# Reshaping a nanobody against a Flavobacterium methionine sulfoxide reductase

A surface that mixes aromatic rings with charges of both signs poses a double problem: a binder has to cover the nonpolar parts while leaving each charged group a partner or access to water. The site examined here, on peptide-methionine (S)-S-oxide reductase from Flavobacterium, was such a surface. All structures and effects on binding were computed predictions, not measurements.

Target sequence: MDTTIKKAGFGGGCHWCTEAVFASLKGVVSVAQGWIAGSGENDSFSEGVVIEYDTQTINLQTLIAVHLYTHSATSLHSMRGKYRSAIYTFNDEDIALGESAIAELQNNFEDAIITKVLPFSEFTLSKEEQLNYYYSDTQRPFCETYINPKLRVILKQFADVADDAKLQHLKSMRYI

Starting nanobody (VHH): EVQLVESGGGLVQAGGSLRLSCVASGIDIEDDLLAWYRQPPGNERDWVATIRDEYIIYADSVKGRFTVSRDNAKNTLYLQMNSLEPEDTATYYCWDEIRNIWGQGTLVTVSS

Residues were numbered sequentially along each chain, not by an antibody scheme. Each mutant was made from, and compared with, the best design up to that point, called the parent sequence.

## 1. Y55F+I56W

The CDR2 mutant Y55F+I56W ranked lower than the starting sequence and was dropped. Binder Y55 had rested against target C14, Y83, F142 and Y146 and hydrogen-bonded to the C14 backbone, while the backbone of binder I56 bonded to target Y146. The mutant could not be placed reliably, so the effects of losing a hydroxyl and adding a bulky indole remained unresolved.

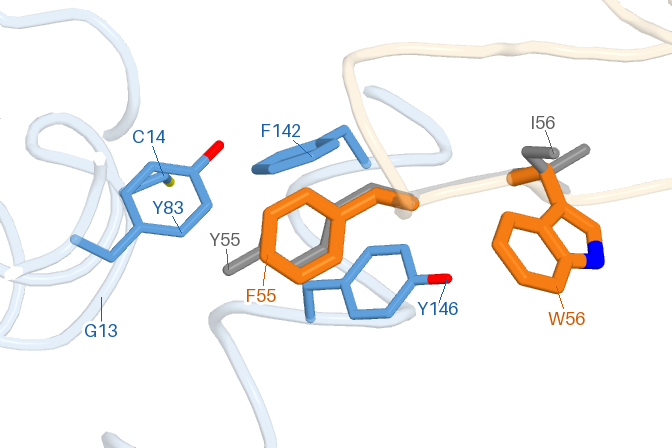
Y55F+I56W, with old side chains in gray, new ones in orange, and target G13, C14, Y83, F142 and Y146 in blue. The close-ups each come from a single predicted structure, whose polar contacts are dashed; the text goes by what most predictions agree on, which may be fewer bonds.

## 2. D53L

D53L, in CDR2, came out ahead in the prediction and entered the parent sequence. The aspartate had formed a salt bridge with target K82 and a hydrogen bond with Y83, but sat close to the target's acidic E47. Leucine lay against target M79, K82 and Y83. Relief from charge repulsion, together with nonpolar contact, probably outweighed the lost polar bonds, which included hydrogen bonds from binder E30 and Y55.

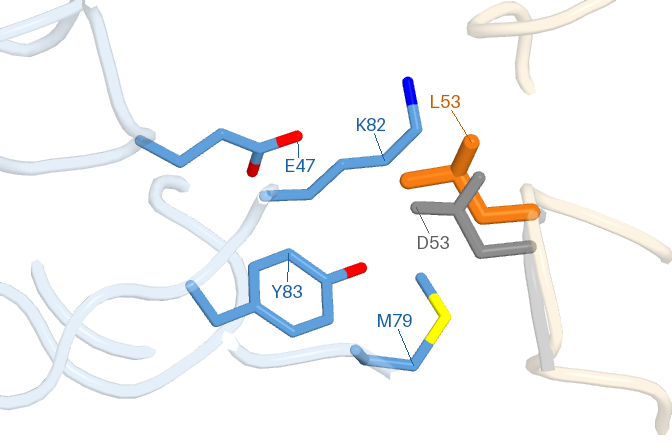
D53L beside target E47, M79, K82 and Y83.

## 3. D31F

The CDR1 edit D31F was predicted to be damaging and was not kept. A salt bridge to target K82 gave way to simple contact between the ring and that lysine, which paired with binder E30 instead. Farther off, binder E97 lost its salt bridge to target R140, and binder I98 lost touch with target Q130. The cost may therefore have arisen partly in CDR3.

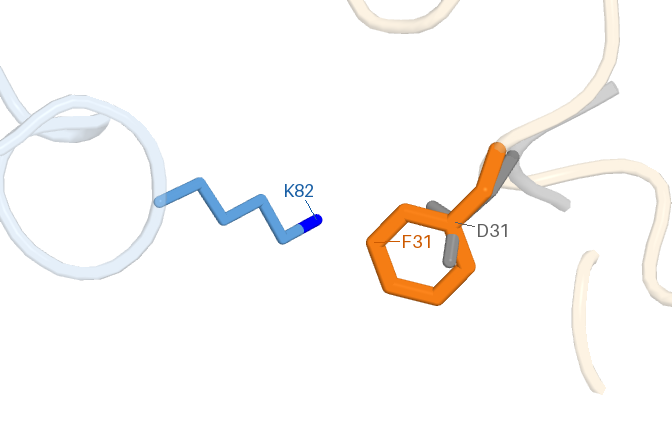
D31F next to target K82.

## 4. Y55F+I57T

With Y55F+I57T, the design ranked far lower, and the parent sequence stood. Binder Y55 and I57 had together covered target C14, Y83, F142, T145 and Y146. No dependable model of the new complex emerged. Threonine may have been too polar for this largely hydrophobic patch, but its effect could not be separated from that of F55.

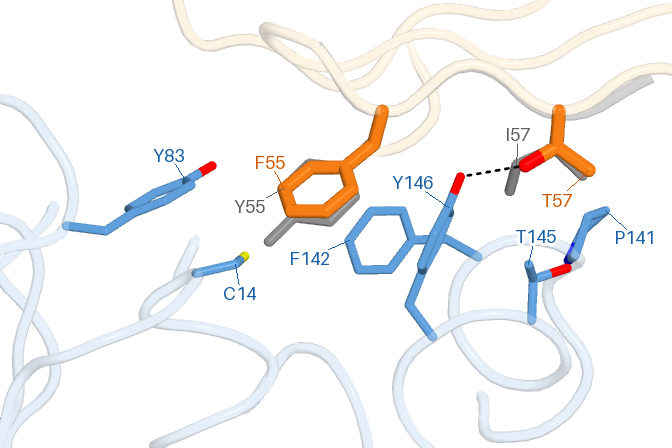
Y55F+I57T among target C14, Y83, P141, F142, T145 and Y146.

## 5. Y55M+I57V

Y55M+I57V was predicted to be advantageous, and both edits were carried forward. Methionine kept contact with target C14, F142 and Y146 but gave up Y83. Valine touched target P141 and T145, whereas isoleucine had reached F142, T145 and Y146. Binder R52 also gained contact with target C14. A flexible chain beside a smaller hydrophobic one may have fitted better around the target's rings, though neither edit could be credited alone.

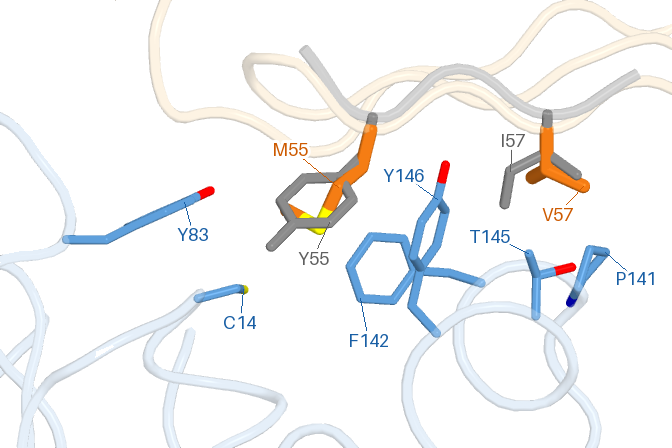
Y55M+I57V among target C14, Y83, P141, F142, T145 and Y146.

## 6. E30M+L33W

The CDR1 pair E30M+L33W came out far behind in the prediction and was discarded. In the parent sequence, E30 formed a salt bridge with target K82, and L33 nestled against target W16, Y133 and F142. The mutant's position on the target was uncertain. Tryptophan plausibly overcrowded that aromatic cluster, although the lost charge could also have contributed.

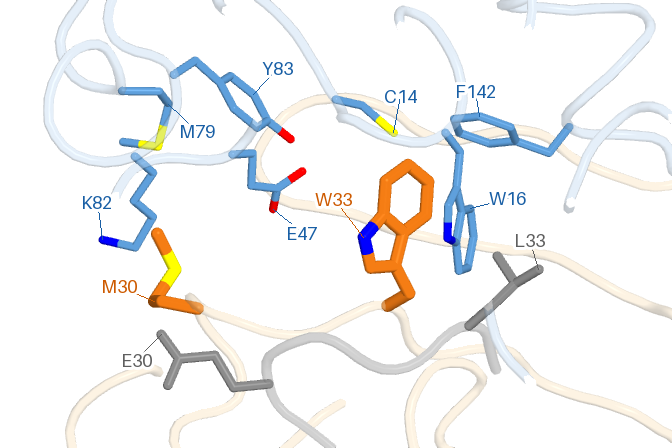
E30M+L33W with target residues including W16, E47, K82 and F142.

## 7. I56G

I56G ranked lower, so isoleucine stayed. The hydrogen bond to target Y146 survived, as it used the binder's backbone, but binder E54 lost both its hydrogen bond and its packing with target Y83. Glycine allows a backbone much more freedom, and it may have loosened CDR2 enough to disturb this nearby residue.

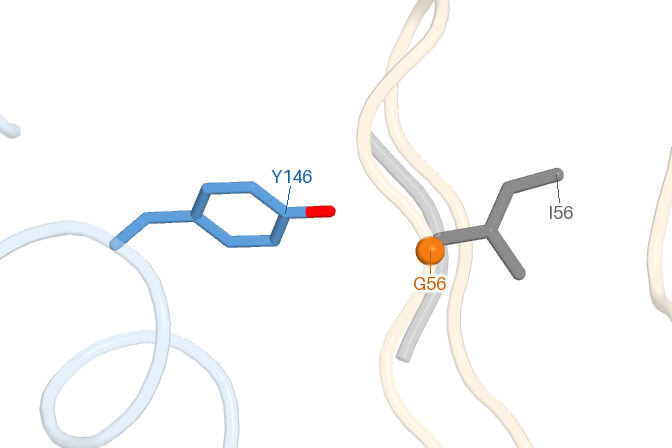
I56G next to target Y146.

## 8. R52V

R52V, in CDR2, was predicted to be severely damaging and was rejected. Arginine had lain against target C14 and W16 while forming a salt bridge with E47. Valine offered neither that reach nor the positive charge, a likely reason for the drop, although the mutant gave no trustworthy arrangement to inspect.

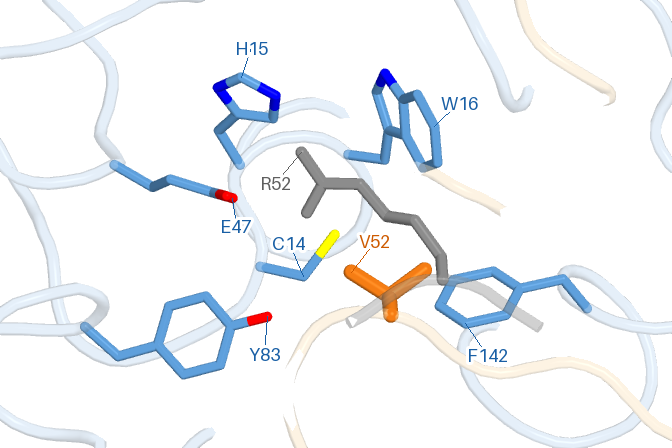
R52V amid target C14, H15, W16, E47, Y83 and F142.

## 9. D31F+L33A+I98N

The mutant D31F+L33A+I98N ranked far higher and became the parent sequence. At binder position 31, an acid near target E47 was replaced by a ring touching target W35. Alanine at 33 retained target W16 but no longer reached Y133 or F142. In CDR3, N98 kept contact with target W16 and E129, left Q130 and Y133, and added a hydrogen bond to the E129 backbone.

Binder D32 also gained a hydrogen bond to target Q130, and binder E97 settled against target Y133. Trimming hydrophobic bulk may have let these polar groups seat better, but the gain belonged to the combination. D31F alone had been unfavorable in an earlier parent sequence, where it removed a salt bridge.

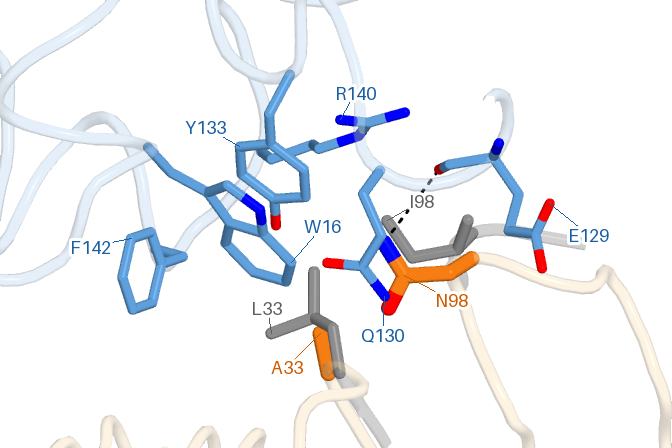
L33A and I98N with target W16, E129, Q130, Y133, R140 and F142.

## 10. F31L+A33L+I56W

F31L+A33L+I56W fell far behind in the prediction and was set aside. Binder L31 still touched target W35, W56 kept the backbone bond to target Y146, and L33 regained target Y133 and F142. However, binder R52 lost its contact with target C14 and its hydrogen bond to H15, and binder E97 no longer lay against target Y133. Added bulk at 33 or 56 may have displaced more valuable interactions.

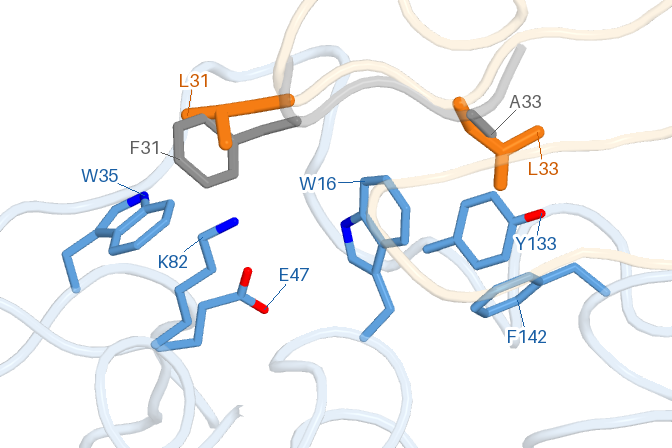
F31L and A33L with target W16, W35, E47, K82, Y133 and F142.

## 11. E97D

The CDR3 edit E97D was predicted to be tolerated, with no clear gain, and the parent sequence kept E97. The shorter acid preserved the hydrogen bond to target Y133, the salt bridge to target R140 and the packing against both. The carboxylate seemed to matter more than the length of its tether.

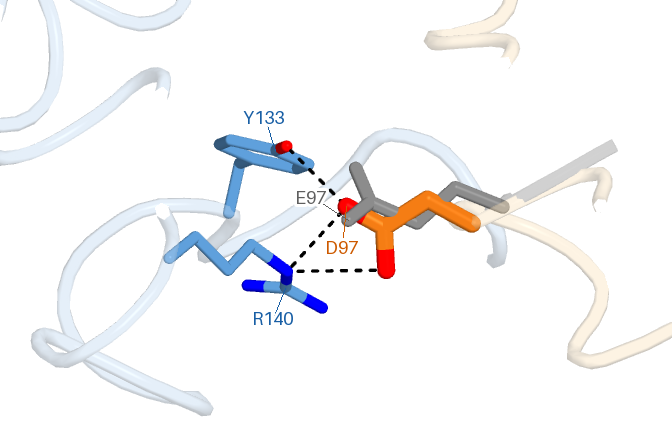
E97D beside target Y133 and R140.

## 12. F31G

F31G ranked about level with the parent sequence, which remained unchanged. The ring's contact with target W35 disappeared, and the glycine backbone formed a hydrogen bond to target Q130. Either that bond compensated or the ring had contributed little. In both cases, the large gain in mutant 9 did not appear to require an aromatic residue here.

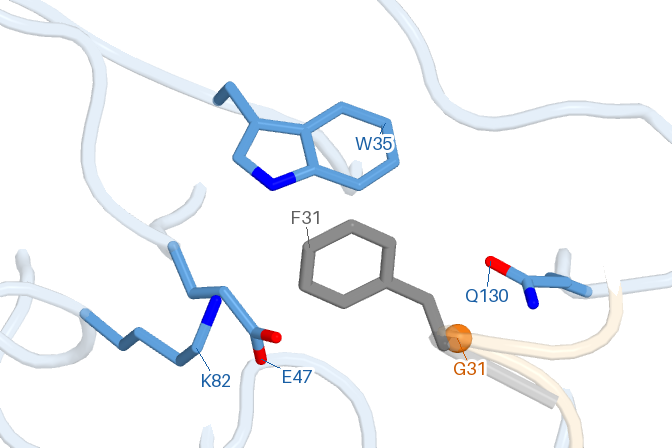
F31G with target W35, E47, K82 and Q130.

## 13. E30T+D32E

For E30T+D32E, the predicted effect was strongly damaging, and neither edit was kept. Binder E30 had only grazed target K82, and threonine found no stable partner. E32 maintained the hydrogen bond to target Q130, while binder N98 shifted its packing from target E129 to Q130. These modest changes did not explain so large a loss.

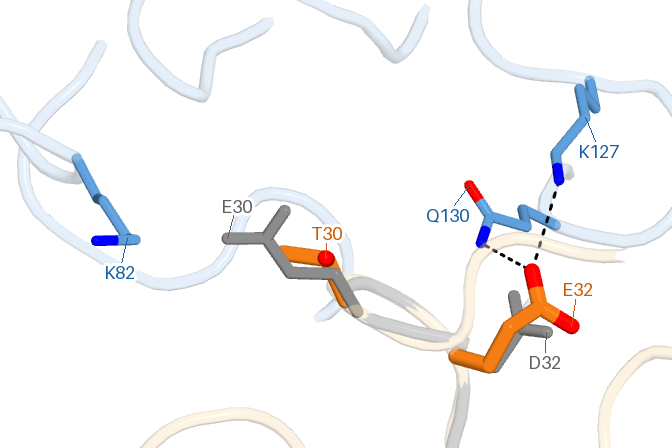
E30T+D32E with target K82, K127 and Q130.

## 14. M55F

M55F came out behind in the prediction, leaving methionine in place. Phenylalanine held on to target C14, F142 and Y146 and added Y83, but binder L53 lost its contacts with target K82 and Y83. The rigid ring may have gained its place at the leucine's expense. This single edit also suggested that methionine had contributed to the gain in mutant 5.

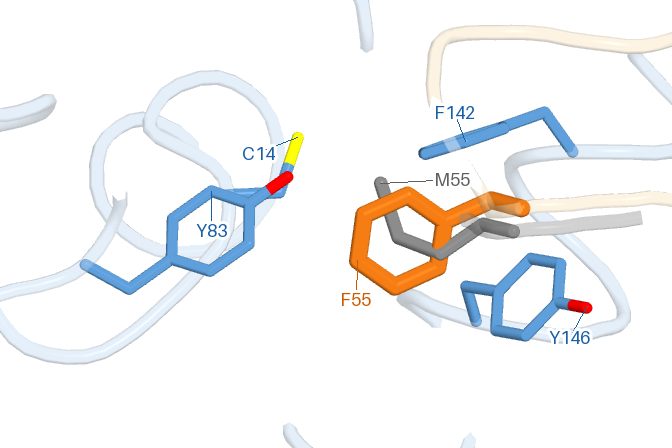
M55F among target C14, Y83, F142 and Y146.

## 15. V57F

V57F ranked far lower and was not adopted. Beyond valine's partners, target P141 and T145, the ring reached F142 and Y146. Meanwhile, binder I56 lost its backbone bond to target Y146, and binder E97 lost its packing with target Y133 and its salt bridge to R140. The larger side chain probably acted as a wedge, adding local contact while disturbing the wider interface.

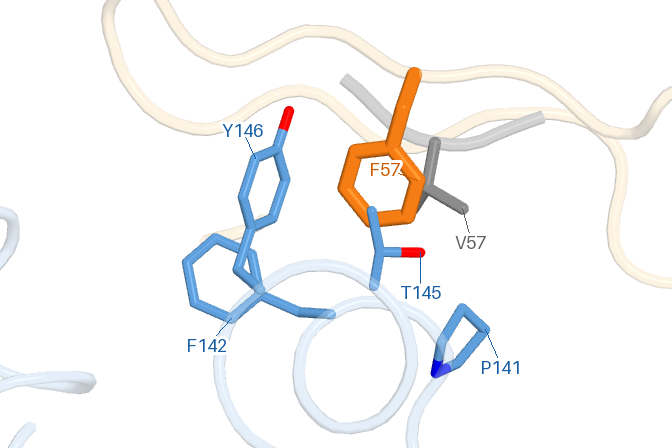
V57F beside target P141, F142, T145 and Y146.

## 16. R52Y+L53I

R52Y+L53I was predicted to be highly damaging, and the parent sequence was retained. Binder R52 had touched target C14 and W16, hydrogen-bonded to H15 and paired with E47, while binder L53 leaned on target K82 and Y83. The modelled complex was too uncertain to interpret. Loss of arginine was the likelier cause, given R52V, but the differently branched isoleucine could not be cleared.

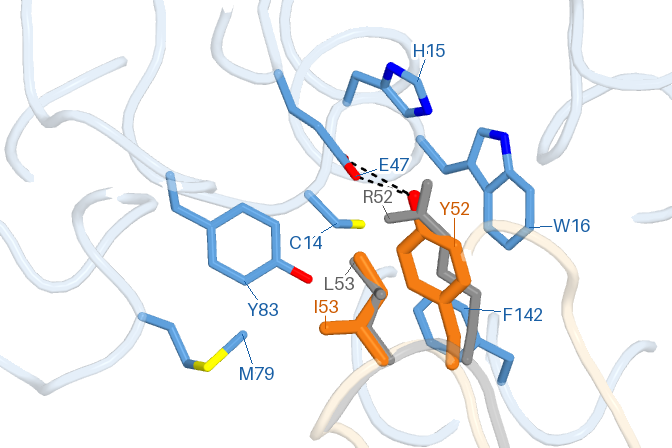
R52Y+L53I with target residues including C14, H15, W16, E47 and Y83.

## 17. L53Q+N98Y

L53Q+N98Y came out far behind in the prediction and was dropped. It put a polar amide where leucine had met target K82 and Y83, and a large ring where asparagine had touched target W16 and bonded to the E129 backbone. Either change could have spoiled the fit, and without a reliable placement they could not be told apart.

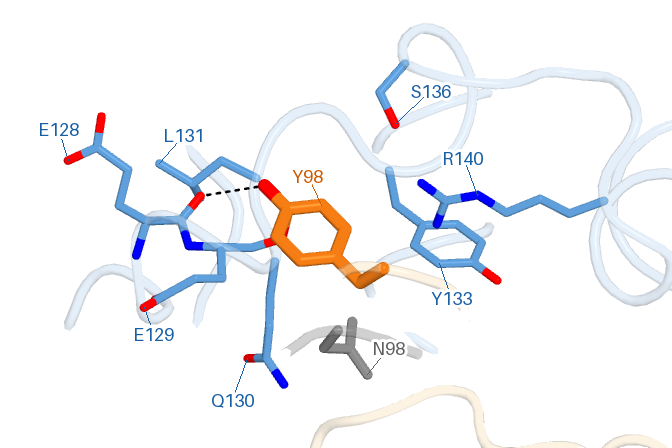
N98Y with target residues including E129, Q130, Y133 and R140.

## The resulting design and the target's preferences

The best design was mutant 9, which carried D31F+L33A+D53L+Y55M+I57V+I98N relative to the start. It ranked far higher than the starting nanobody, and its interface was predicted with confidence.

Final sequence: EVQLVESGGGLVQAGGSLRLSCVASGIDIEFDALAWYRQPPGNERDWVATIRLEMIVYADSVKGRFTVSRDNAKNTLYLQMNSLEPEDTATYYCWDENRNIWGQGTLVTVSS

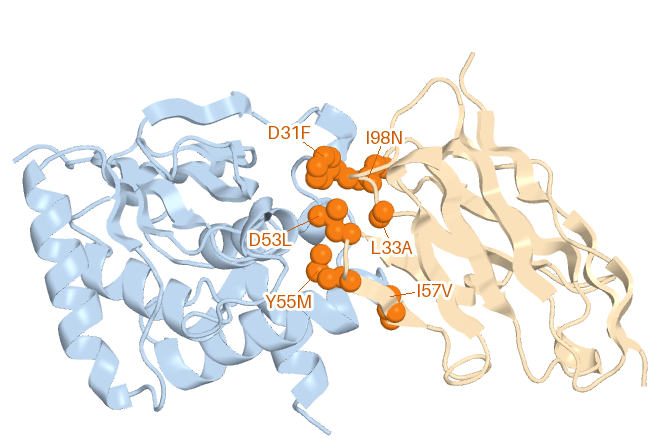
The whole final complex, with the target in pale blue, the binder in pale orange and side chains that differ from the start as orange spheres.

The predictions favored an interface built around the binder's CDR2. Arginine at 52 joined target C14, H15, W16 and E47, and leucine at 53 suited target K82 and Y83 better than an acid did. Flexible methionine at 55 and compact valine at 57 covered the target's C14, P141, F142, T145 and Y146. Position 56 bonded through its backbone, yet isoleucine was preferred to glycine, perhaps because it held binder E54 against target Y83.

Around this core, the favored binder combined a small residue at 33, against target W16, with asparagine at 98, bonded to the backbone of target E129, although neither was tested alone. Binder D32 bonded to target Q130, and either acid at binder position 97 served target Y133 and R140. Binder position 31 accepted phenylalanine or glycine.

The predictions disfavored replacing binder R52 or placing phenylalanine at 55 or 57. Mutants with several edits also cautioned against large rings at 33, 56 and 98, and against E30T+D32E. On this target, moderately sized side chains that preserved their neighbors' interactions generally ranked above bulkier ones that touched more of the surface.